User: What surface of this transcriptional regulator does the 93-residue minibinder cover?

Target: MELDLAGAELKSVLNRLRRAQGQISGVIRMIEEGRDCEEVVTQLAAASRALDRAGFAIIATGLQQCLTDVEGGIRDGEDRDAMRARLEKLFLSLA

Starting binder: SRIIREIRLIMGDLYDRFEAAGDEKALELLAEYGKGQDEAMENPTVSTFIKLEKVDDKLGDQVDKTFPNPNEVYDLIDQAFDLVLEYAKEQNQ

Co-folded model of the target and the binder:
């Protein structure tokens, strides 16, 4: 599947990645300063969550585009609704 | 439920931080975020979670403007988002 991010959606994904980059920079700085292990791991967990947010944005945008394509190619409203439900259930399972 | 109580605690902490900073726009966005959380928990679809993510993103932009140490506040917001997702997953089981 080709990832087709519009300008606003691309900017949002990049901003999420930049926030995650800031969290990772915080981890590196803490290690260089000799901060306590527990503080470092806590900051690393924050960096991991920030990356998950970027991943969510990419996956949700891709699924929304896939749902739009299915709706455009299918004239039967019931087939469209069934496909939408399957894709949305898959989305909720990825987290 | 435990998840909802945890979300409320985080949202209260965020409220207190934005109020102390005097950031009225952030308080407006936080209220919008809370409404989006309720919608996504009540009707967990791609659409409701995209709406929530968009408000989450705007709130994060406001955090960057307001706090000299934004990473901690970003993570509180990210934790709240993860809890909404966890709640939606539990309802789907």
């Amino acid at each position: 599947m080709e990832l087709d991010l519009a300008g606003a959606e691309l900017k949002s994904v990049l901003n999420r990645l930049r926030r995650a980059q800031g969290q990772i920079s915080g981890v590196i700085r803490m290690i260089e300063e000799g901060r306590d292990c527990e503080e470092v791991v806590t900051q690393l967990a924050a960096a991991s969550r920030a990356l998950d947010r970027a991943g969510f944005a990419i996956i949700a945008t891709g699924l929304q585009q896939c749902l739009t394509d299915v709706e455009g190619g299918i004239r039967d409203g019931e087939d469209r609704d069934a496909m939408r439900a399957r894709l949305e259930k898959l989305f909720l399972s990825l987290a | 439920s435990r998840i909802i109580r945890e979300i409320r605690l985080i949202m209260g902490d965020l409220y207190d931080r934005f109020e102390a900073a005097g950031d009225e726009k952030a308080l407006e966005l936080l209220a919008e975020y809370g409404k989006g959380q309720d919608e996504a928990m009540e009707n967990p679809t791609v659409s409701t979670f995209i709406k929530l993510e968009k408000v989450d993103d705007k709130l994060g932009d406001q955090v960057d403007k307001t706090f000299p140490n934004p990473n901690e506040v970003y993570d509180l917001i990210d934790q709240a988002f993860d809890l909404v997702l966890e709640y939606a997953k539990e309802q789907n089981q």

Model: A largely helical surface, with an arginine-rich stretch beside a hydrophobic patch. The binder lies across both using its third and fourth helices. Every structure here, and every gain, loss or neutral effect, is a computed estimate rather than a measurement. Each mutant is compared with the parent, the best binder so far.

User: What happens with binder threonine 45 to lysine, valine 46 to lysine, phenylalanine 49 to methionine and leucine 85 to glycine?

Model: This mutant is computed to be strongly unfavorable, with no reliable placement on the target. Binder Val46, Phe49 and Leu85 normally cover the patch around target Phe56 and Phe91. Adding charge and removing hydrophobic bulk there probably hurts, though no single swap can be blamed.

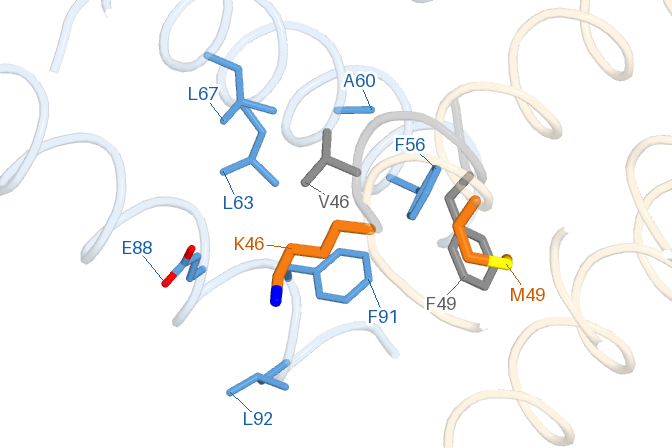
Valine 46 to lysine and phenylalanine 49 to methionine near target Phe56 and Phe91, with old side chains gray, new ones orange and target residues blue. Here and below, any dashes link polar atoms that lie close in one sampled model; the text follows the consensus of the predictions, so the two can differ.

User: And aspartate 57 to glutamine with phenylalanine 81 to tryptophan?

Model: The pair is computed to be unfavorable. On helix 3, Gln57 keeps a hydrogen bond to target Ser12 but loses the salt bridge and backbone hydrogen bond to target Arg19. Binder Trp81 keeps the old ring's partners. Elsewhere, helix 3 gains salt bridges to target Arg53 but sheds some packing.

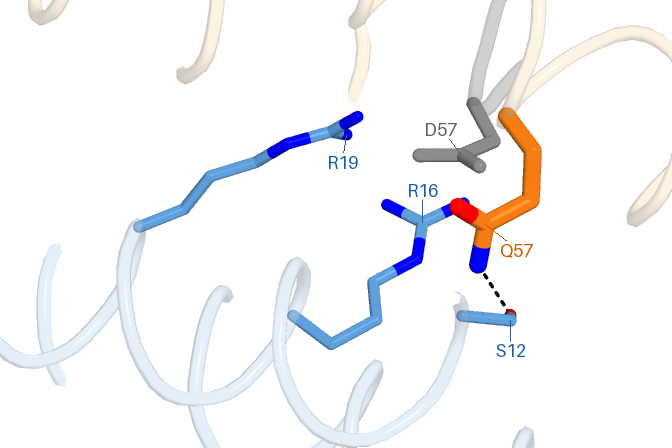
Aspartate 57 to glutamine beside target Ser12, Arg16 and Arg19.

User: What about isoleucine 50 to tyrosine and asparagine 71 to tyrosine?

Model: The computed effect is neutral, so the parent stays. Binder Tyr50 adds a hydrogen bond to target Glu9 and contact with Thr61, while binder Tyr71 trades a hydrogen bond to the target's Gly22 backbone for packing. Extra contacts need not improve a design.

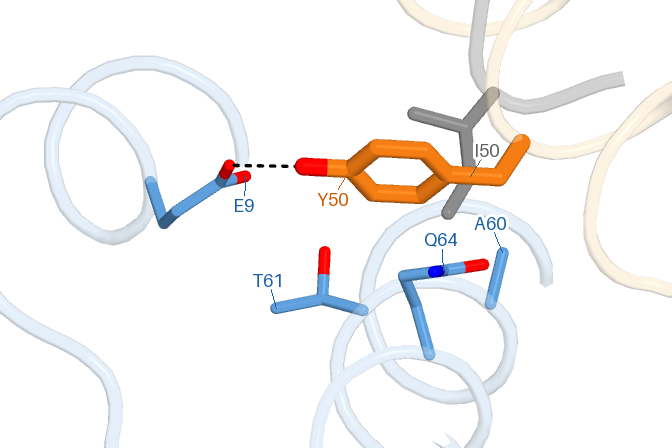
Isoleucine 50 to tyrosine among target Glu9, Ala60, Thr61 and Gln64.

User: Aspartate 57 to asparagine and glutamine 79 to asparagine?

Model: Together they are computed to be unfavorable. Binder Asn57 hydrogen-bonds to target Ser12 and Arg19 but cannot form a salt bridge, and the shorter Asn79 hardly reaches target Arg49. Both mutants that neutralize binder Asp57 fall behind, suggesting its charge matters, although neither isolates it.

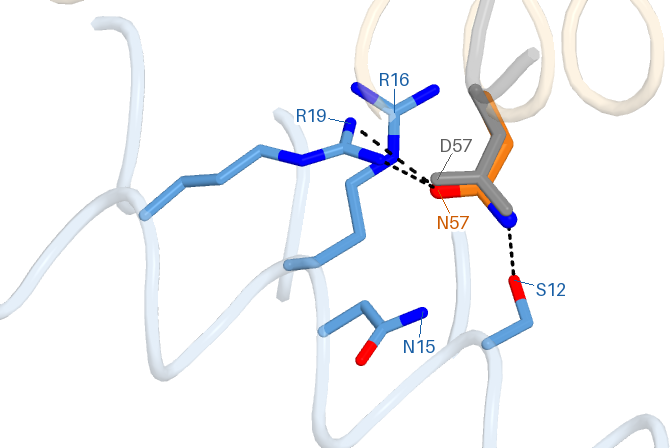
Aspartate 57 to asparagine near target Ser12 and Arg19.

User: How about isoleucine 50 to valine, glutamate 53 to isoleucine, asparagine 71 to leucine and aspartate 78 to asparagine?

Model: This set is computed to be favorable, and all four swaps enter the parent. Binder Ile53 gives up a salt bridge to target Arg16 and rests against Ala57 as well as Phe56, plausibly suiting that nonpolar surface. Binder Asn78 settles against target Arg49 and Arg53, which the aspartate only grazes. Binder Val50 keeps the same partners, Leu71 loses the bond to target Gly22, and binder Asp57 shifts its salt bridge from target Arg19 to Arg16. The credit belongs to the group.

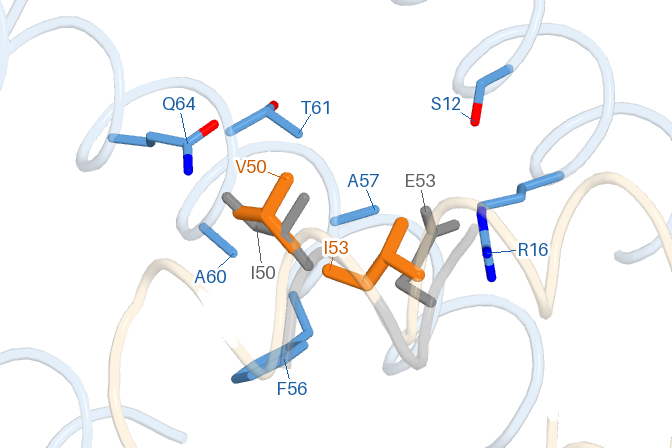
Glutamate 53 to isoleucine and isoleucine 50 to valine near target Arg16, Phe56, Ala57 and Ala60.

User: What of phenylalanine 49 to methionine, valine 50 to phenylalanine, leucine 71 to serine and aspartate 82 to glutamate?

Model: They are computed to be strongly unfavorable. Binder positions 49 and 50 keep their partners, but the small Ser71 largely lets go of target Gln23, and binder Glu82 pairs with target Arg49 instead of Arg53. Either change on helix 4 could contribute.

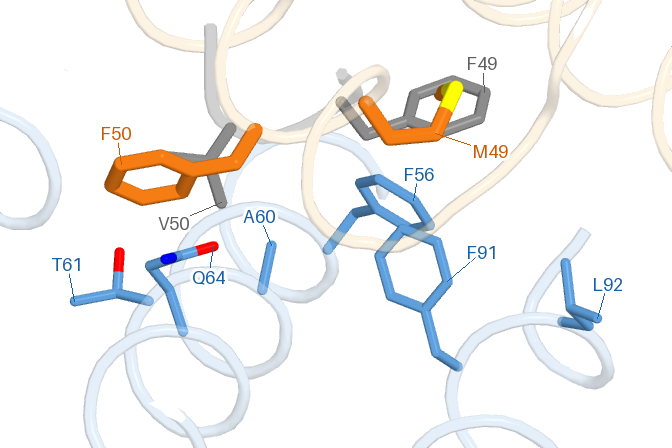
Valine 50 to phenylalanine and phenylalanine 49 to methionine near target Phe56, Ala60 and Phe91.

User: Threonine 45 to tyrosine with leucine 71 to tyrosine?

Model: The computed result is markedly unfavorable. In a binder loop, Tyr45 gains a hydrogen bond to target Glu88, while binder Tyr71 leaves target Gln23 for Gln43 and Ala46. Binder Asp82 loses its salt bridge to target Arg53, so the bulky rings may shift the fit.

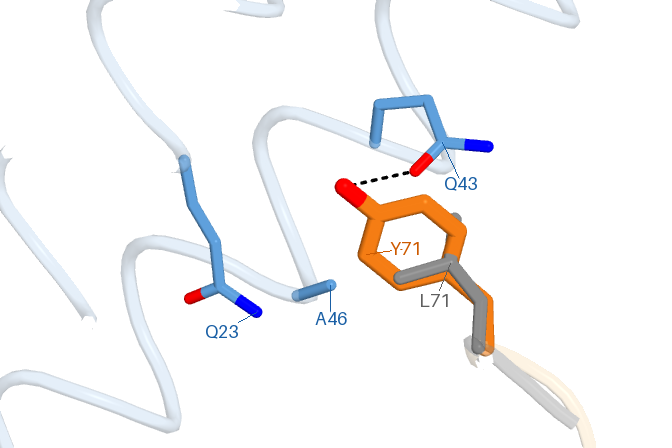
Leucine 71 to tyrosine near target Gln23, Gln43 and Ala46, with the old binder laid onto the new pose.

User: And aspartate 64 to leucine with leucine 85 to phenylalanine?

Model: This is computed to be neutral, and neither swap is kept. Binder Phe85 reaches beyond target Phe56 to Phe91, Leu92 and Leu94, while binder Leu64 gives up a salt bridge to target Arg19. The effects may cancel, or both may be small.

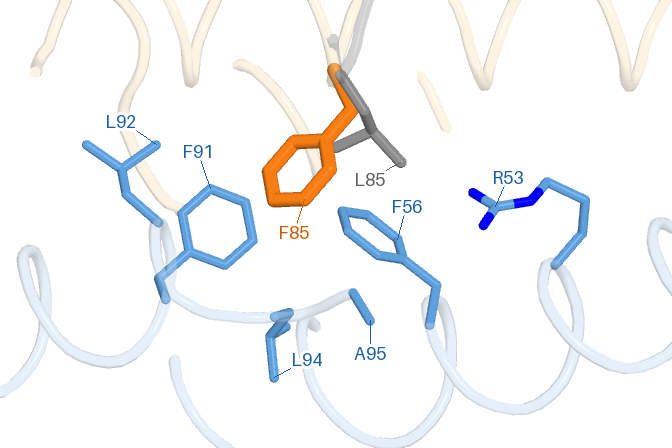
Leucine 85 to phenylalanine among target Phe56, Phe91, Leu92 and Leu94.

User: What do aspartate 61 to tyrosine and aspartate 82 to asparagine do?

Model: They are computed to be highly unfavorable, leaving the complex uncertain. In the parent these aspartates pair with target Arg19 and Arg53, respectively, so removing both probably spoils the charge match.

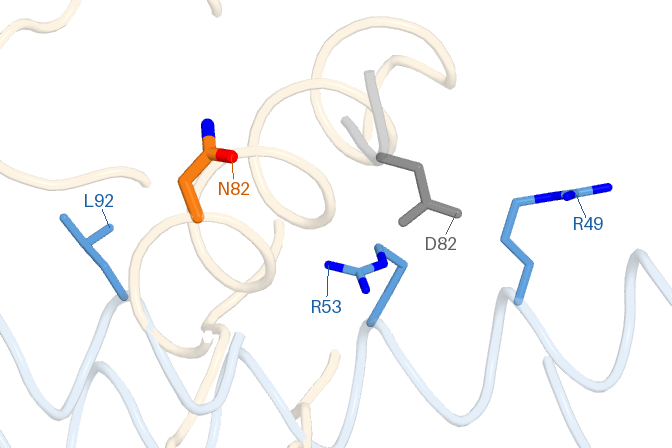
Aspartate 82 to asparagine near target Arg49 and Arg53, overlaid on the parent's pose.

User: Proline 44 to glutamate, aspartate 56 to glycine, leucine 71 to valine and leucine 85 to asparagine?

Model: The combination is computed to be strongly unfavorable, with no dependable binding arrangement. The old side chains supply a salt bridge to target Arg16 and packing against target Leu92, Gln23 and Phe56. Glycine and asparagine may also destabilize the binder's helices.

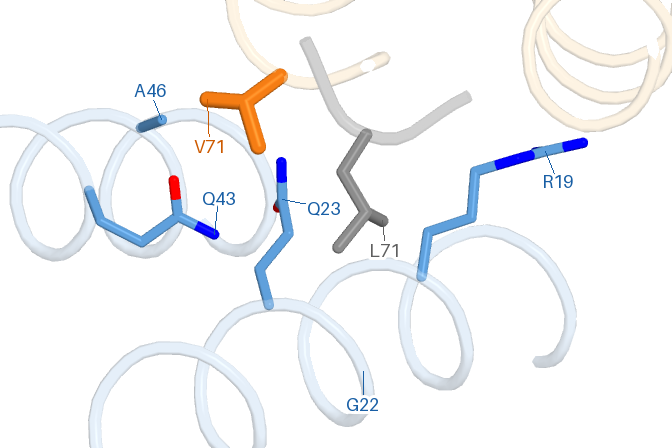
Leucine 71 to valine near target Gly22 and Gln23.

User: How do glutamine 79 to arginine and asparagine 92 to aspartate fare?

Model: They are computed to make little difference, so the parent stands. Binder Arg79 still lies against target Arg49 despite their like charges, and binder Asp92 still touches target Leu92. These helix 4 positions seem fairly tolerant.

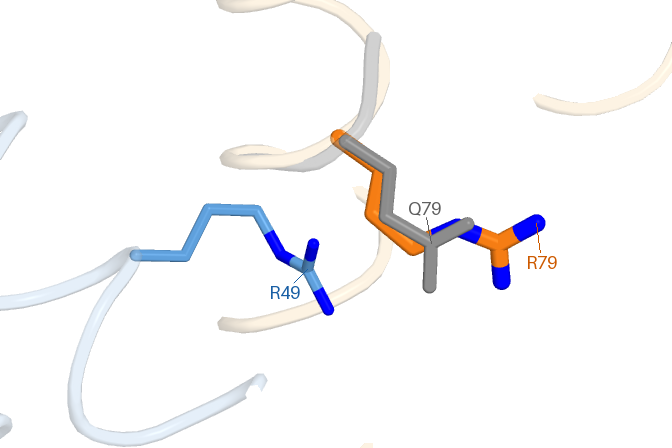
Glutamine 79 to arginine beside target Arg49.

User: Threonine 45 to asparagine, phenylalanine 49 to isoleucine, aspartate 56 to tryptophan and leucine 71 to threonine?

Model: This mutant is computed to be very unfavorable and cannot be placed reliably. It removes the ring facing target Phe56 and Phe91 and an acid paired with target Arg16, possibly weakening both regions of the interface.

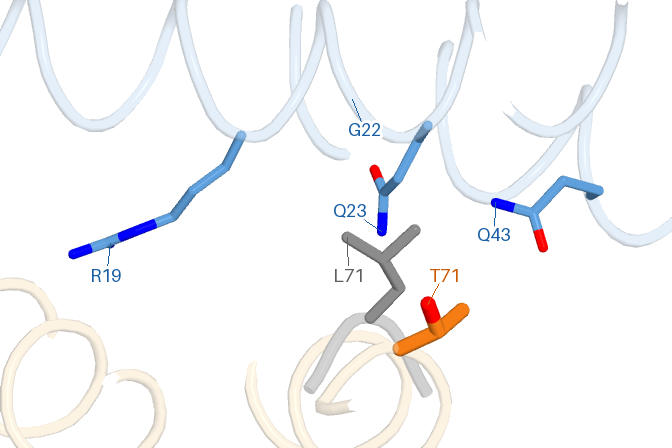
Leucine 71 to threonine near target Gln23, overlaid on the parent's pose.

User: What about aspartate 61 to tryptophan with aspartate 64 to glycine?

Model: The computed effect is strongly unfavorable, and no trustworthy pose emerges. Both helix 3 aspartates pair with target Arg19 in the parent. Losing them together, or adding the large ring, may be responsible.

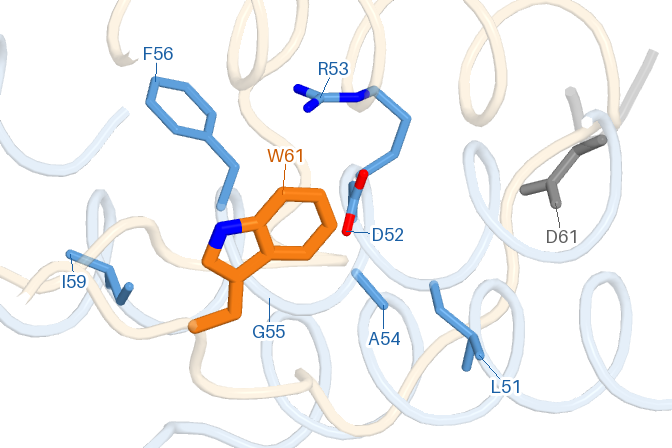
Aspartate 61 to tryptophan, overlaid on the parent's pose, with target Asp52, Arg53 and Phe56 drawn.

User: Aspartate 61 to glutamate and asparagine 78 to tryptophan?

Model: These are computed to be sharply unfavorable. Binder Glu61 keeps the charge yet loses the salt bridge to target Arg19. Binder Trp78 spreads onto target Arg19, Gln23 and Ala50, and may crowd the interface rather than fill it.

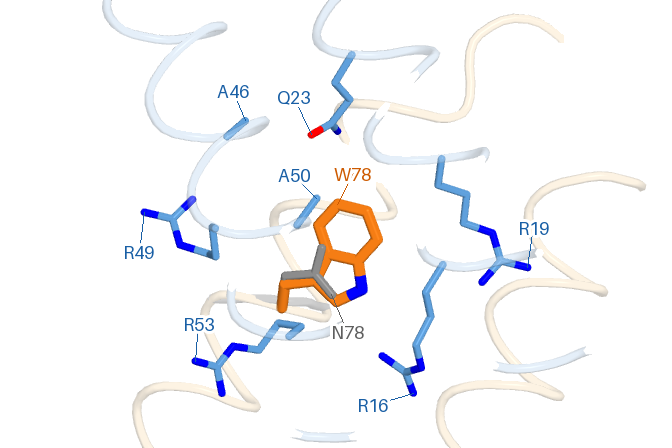
Asparagine 78 to tryptophan among target Arg19, Gln23, Arg49 and Arg53.

User: And phenylalanine 81 to tryptophan with lysine 89 to leucine?

Model: The pair is computed to be strongly unfavorable. Binder Trp81 still meets target Arg53 and Phe56. Binder Leu89 gains contact with target Leu92 but loses a hydrogen bond to the target's Ala95 backbone. These modest changes do not explain so large a drop.

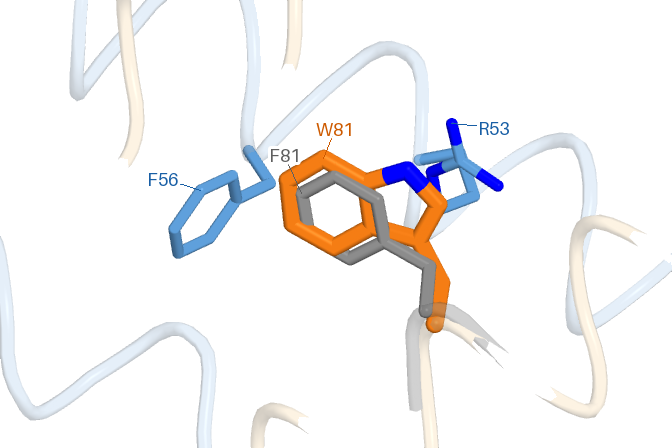
Phenylalanine 81 to tryptophan beside target Arg53 and Phe56.

User: Threonine 45 to lysine and glycine 60 to glutamine?

Model: They are computed to be highly unfavorable, with the binder's placement unresolved. Both original residues only brush the target, so lost contacts explain little. Glutamine might be too long beside target Arg19, or lysine might disturb the loop.

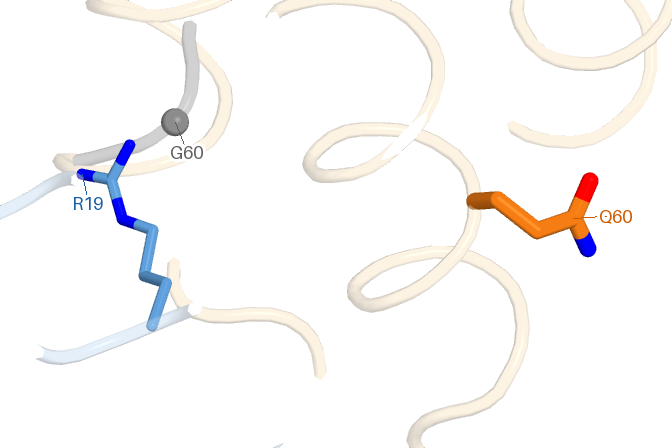
Glycine 60 to glutamine near target Arg19, overlaid on the parent's pose.

User: What about proline 44 to methionine and aspartate 75 to glutamate?

Model: This is computed to be very unfavorable, giving no convincing complex. In the parent, the loop's Pro44 rests on target Leu92, and Asp75 on helix 4 touches target Ala46 and pairs with Arg49. Loop rigidity or the acid's short reach may matter.

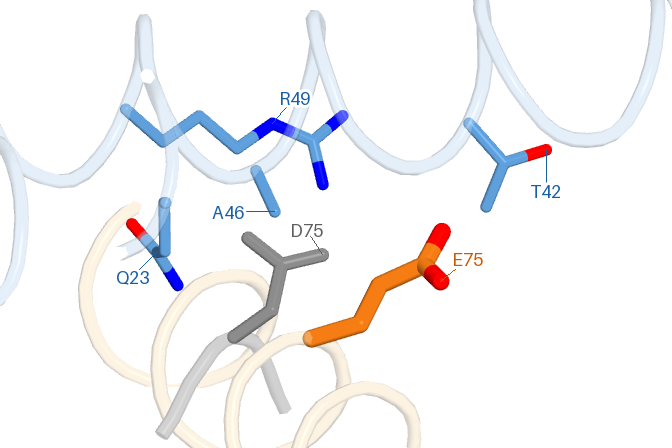
Aspartate 75 to glutamate near target Ala46 and Arg49.

User: Glycine 60 to alanine with aspartate 64 to glycine?

Model: The pair is computed to be favorable and joins the parent. Binder Ala60 sets a methyl group against target Arg19. Binder Gly64 loses its position's salt bridge to that arginine, but binder Asp57 regains one. Snug packing and alanine's preference for helices may help, though neither swap is tested alone.

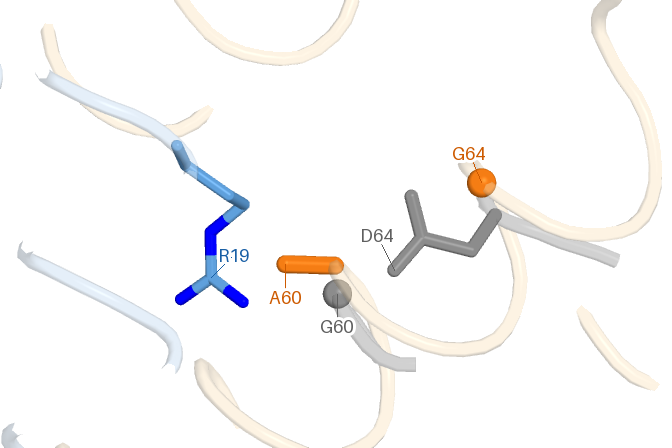
Glycine 60 to alanine and aspartate 64 to glycine near target Arg19.

User: Which design comes out best overall?

Model: This one: SRIIREIRLIMGDLYDRFEAAGDEKALELLAEYGKGQDEAMENPTVSTFVKLIKVDDKLADQVGKTFPNPLEVYDLINQAFDLVLEYAKEQNQ

It carries isoleucine 50 to valine, glutamate 53 to isoleucine, glycine 60 to alanine, aspartate 64 to glycine, asparagine 71 to leucine and aspartate 78 to asparagine. It is computed to be far more favorable than the start, with a confidently predicted interface.

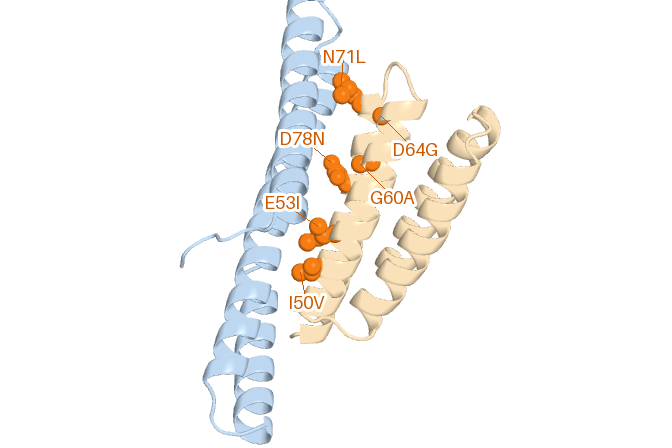
The whole final complex, with the target pale blue, the binder pale orange and side chains that differ from the start as orange spheres.

User: So what does this target want from a binder?

Model: The predictions favor nonpolar side chains over the patch around target Phe56 and Phe91, supplied by binder Val46, Phe49, Val50, Ile53, Phe81 and Leu85. Facing target Arg16, Arg19, Arg49 and Arg53, they favor short acids at binder positions 56, 57, 75 and 82, and keeping binder Asp61. Not every acid is needed, since those at binder positions 53, 64 and 78 disappear in favorable mutants. Modestly sized binder residues complete the fit: Ala60, Leu71 and Asn78.

Because the swaps come in groups, the cautions are inferences. The predictions lean against putting charge on the hydrophobic patch, neutralizing or lengthening the retained aspartates, and placing tryptophan among the target's arginines, even where it adds contacts.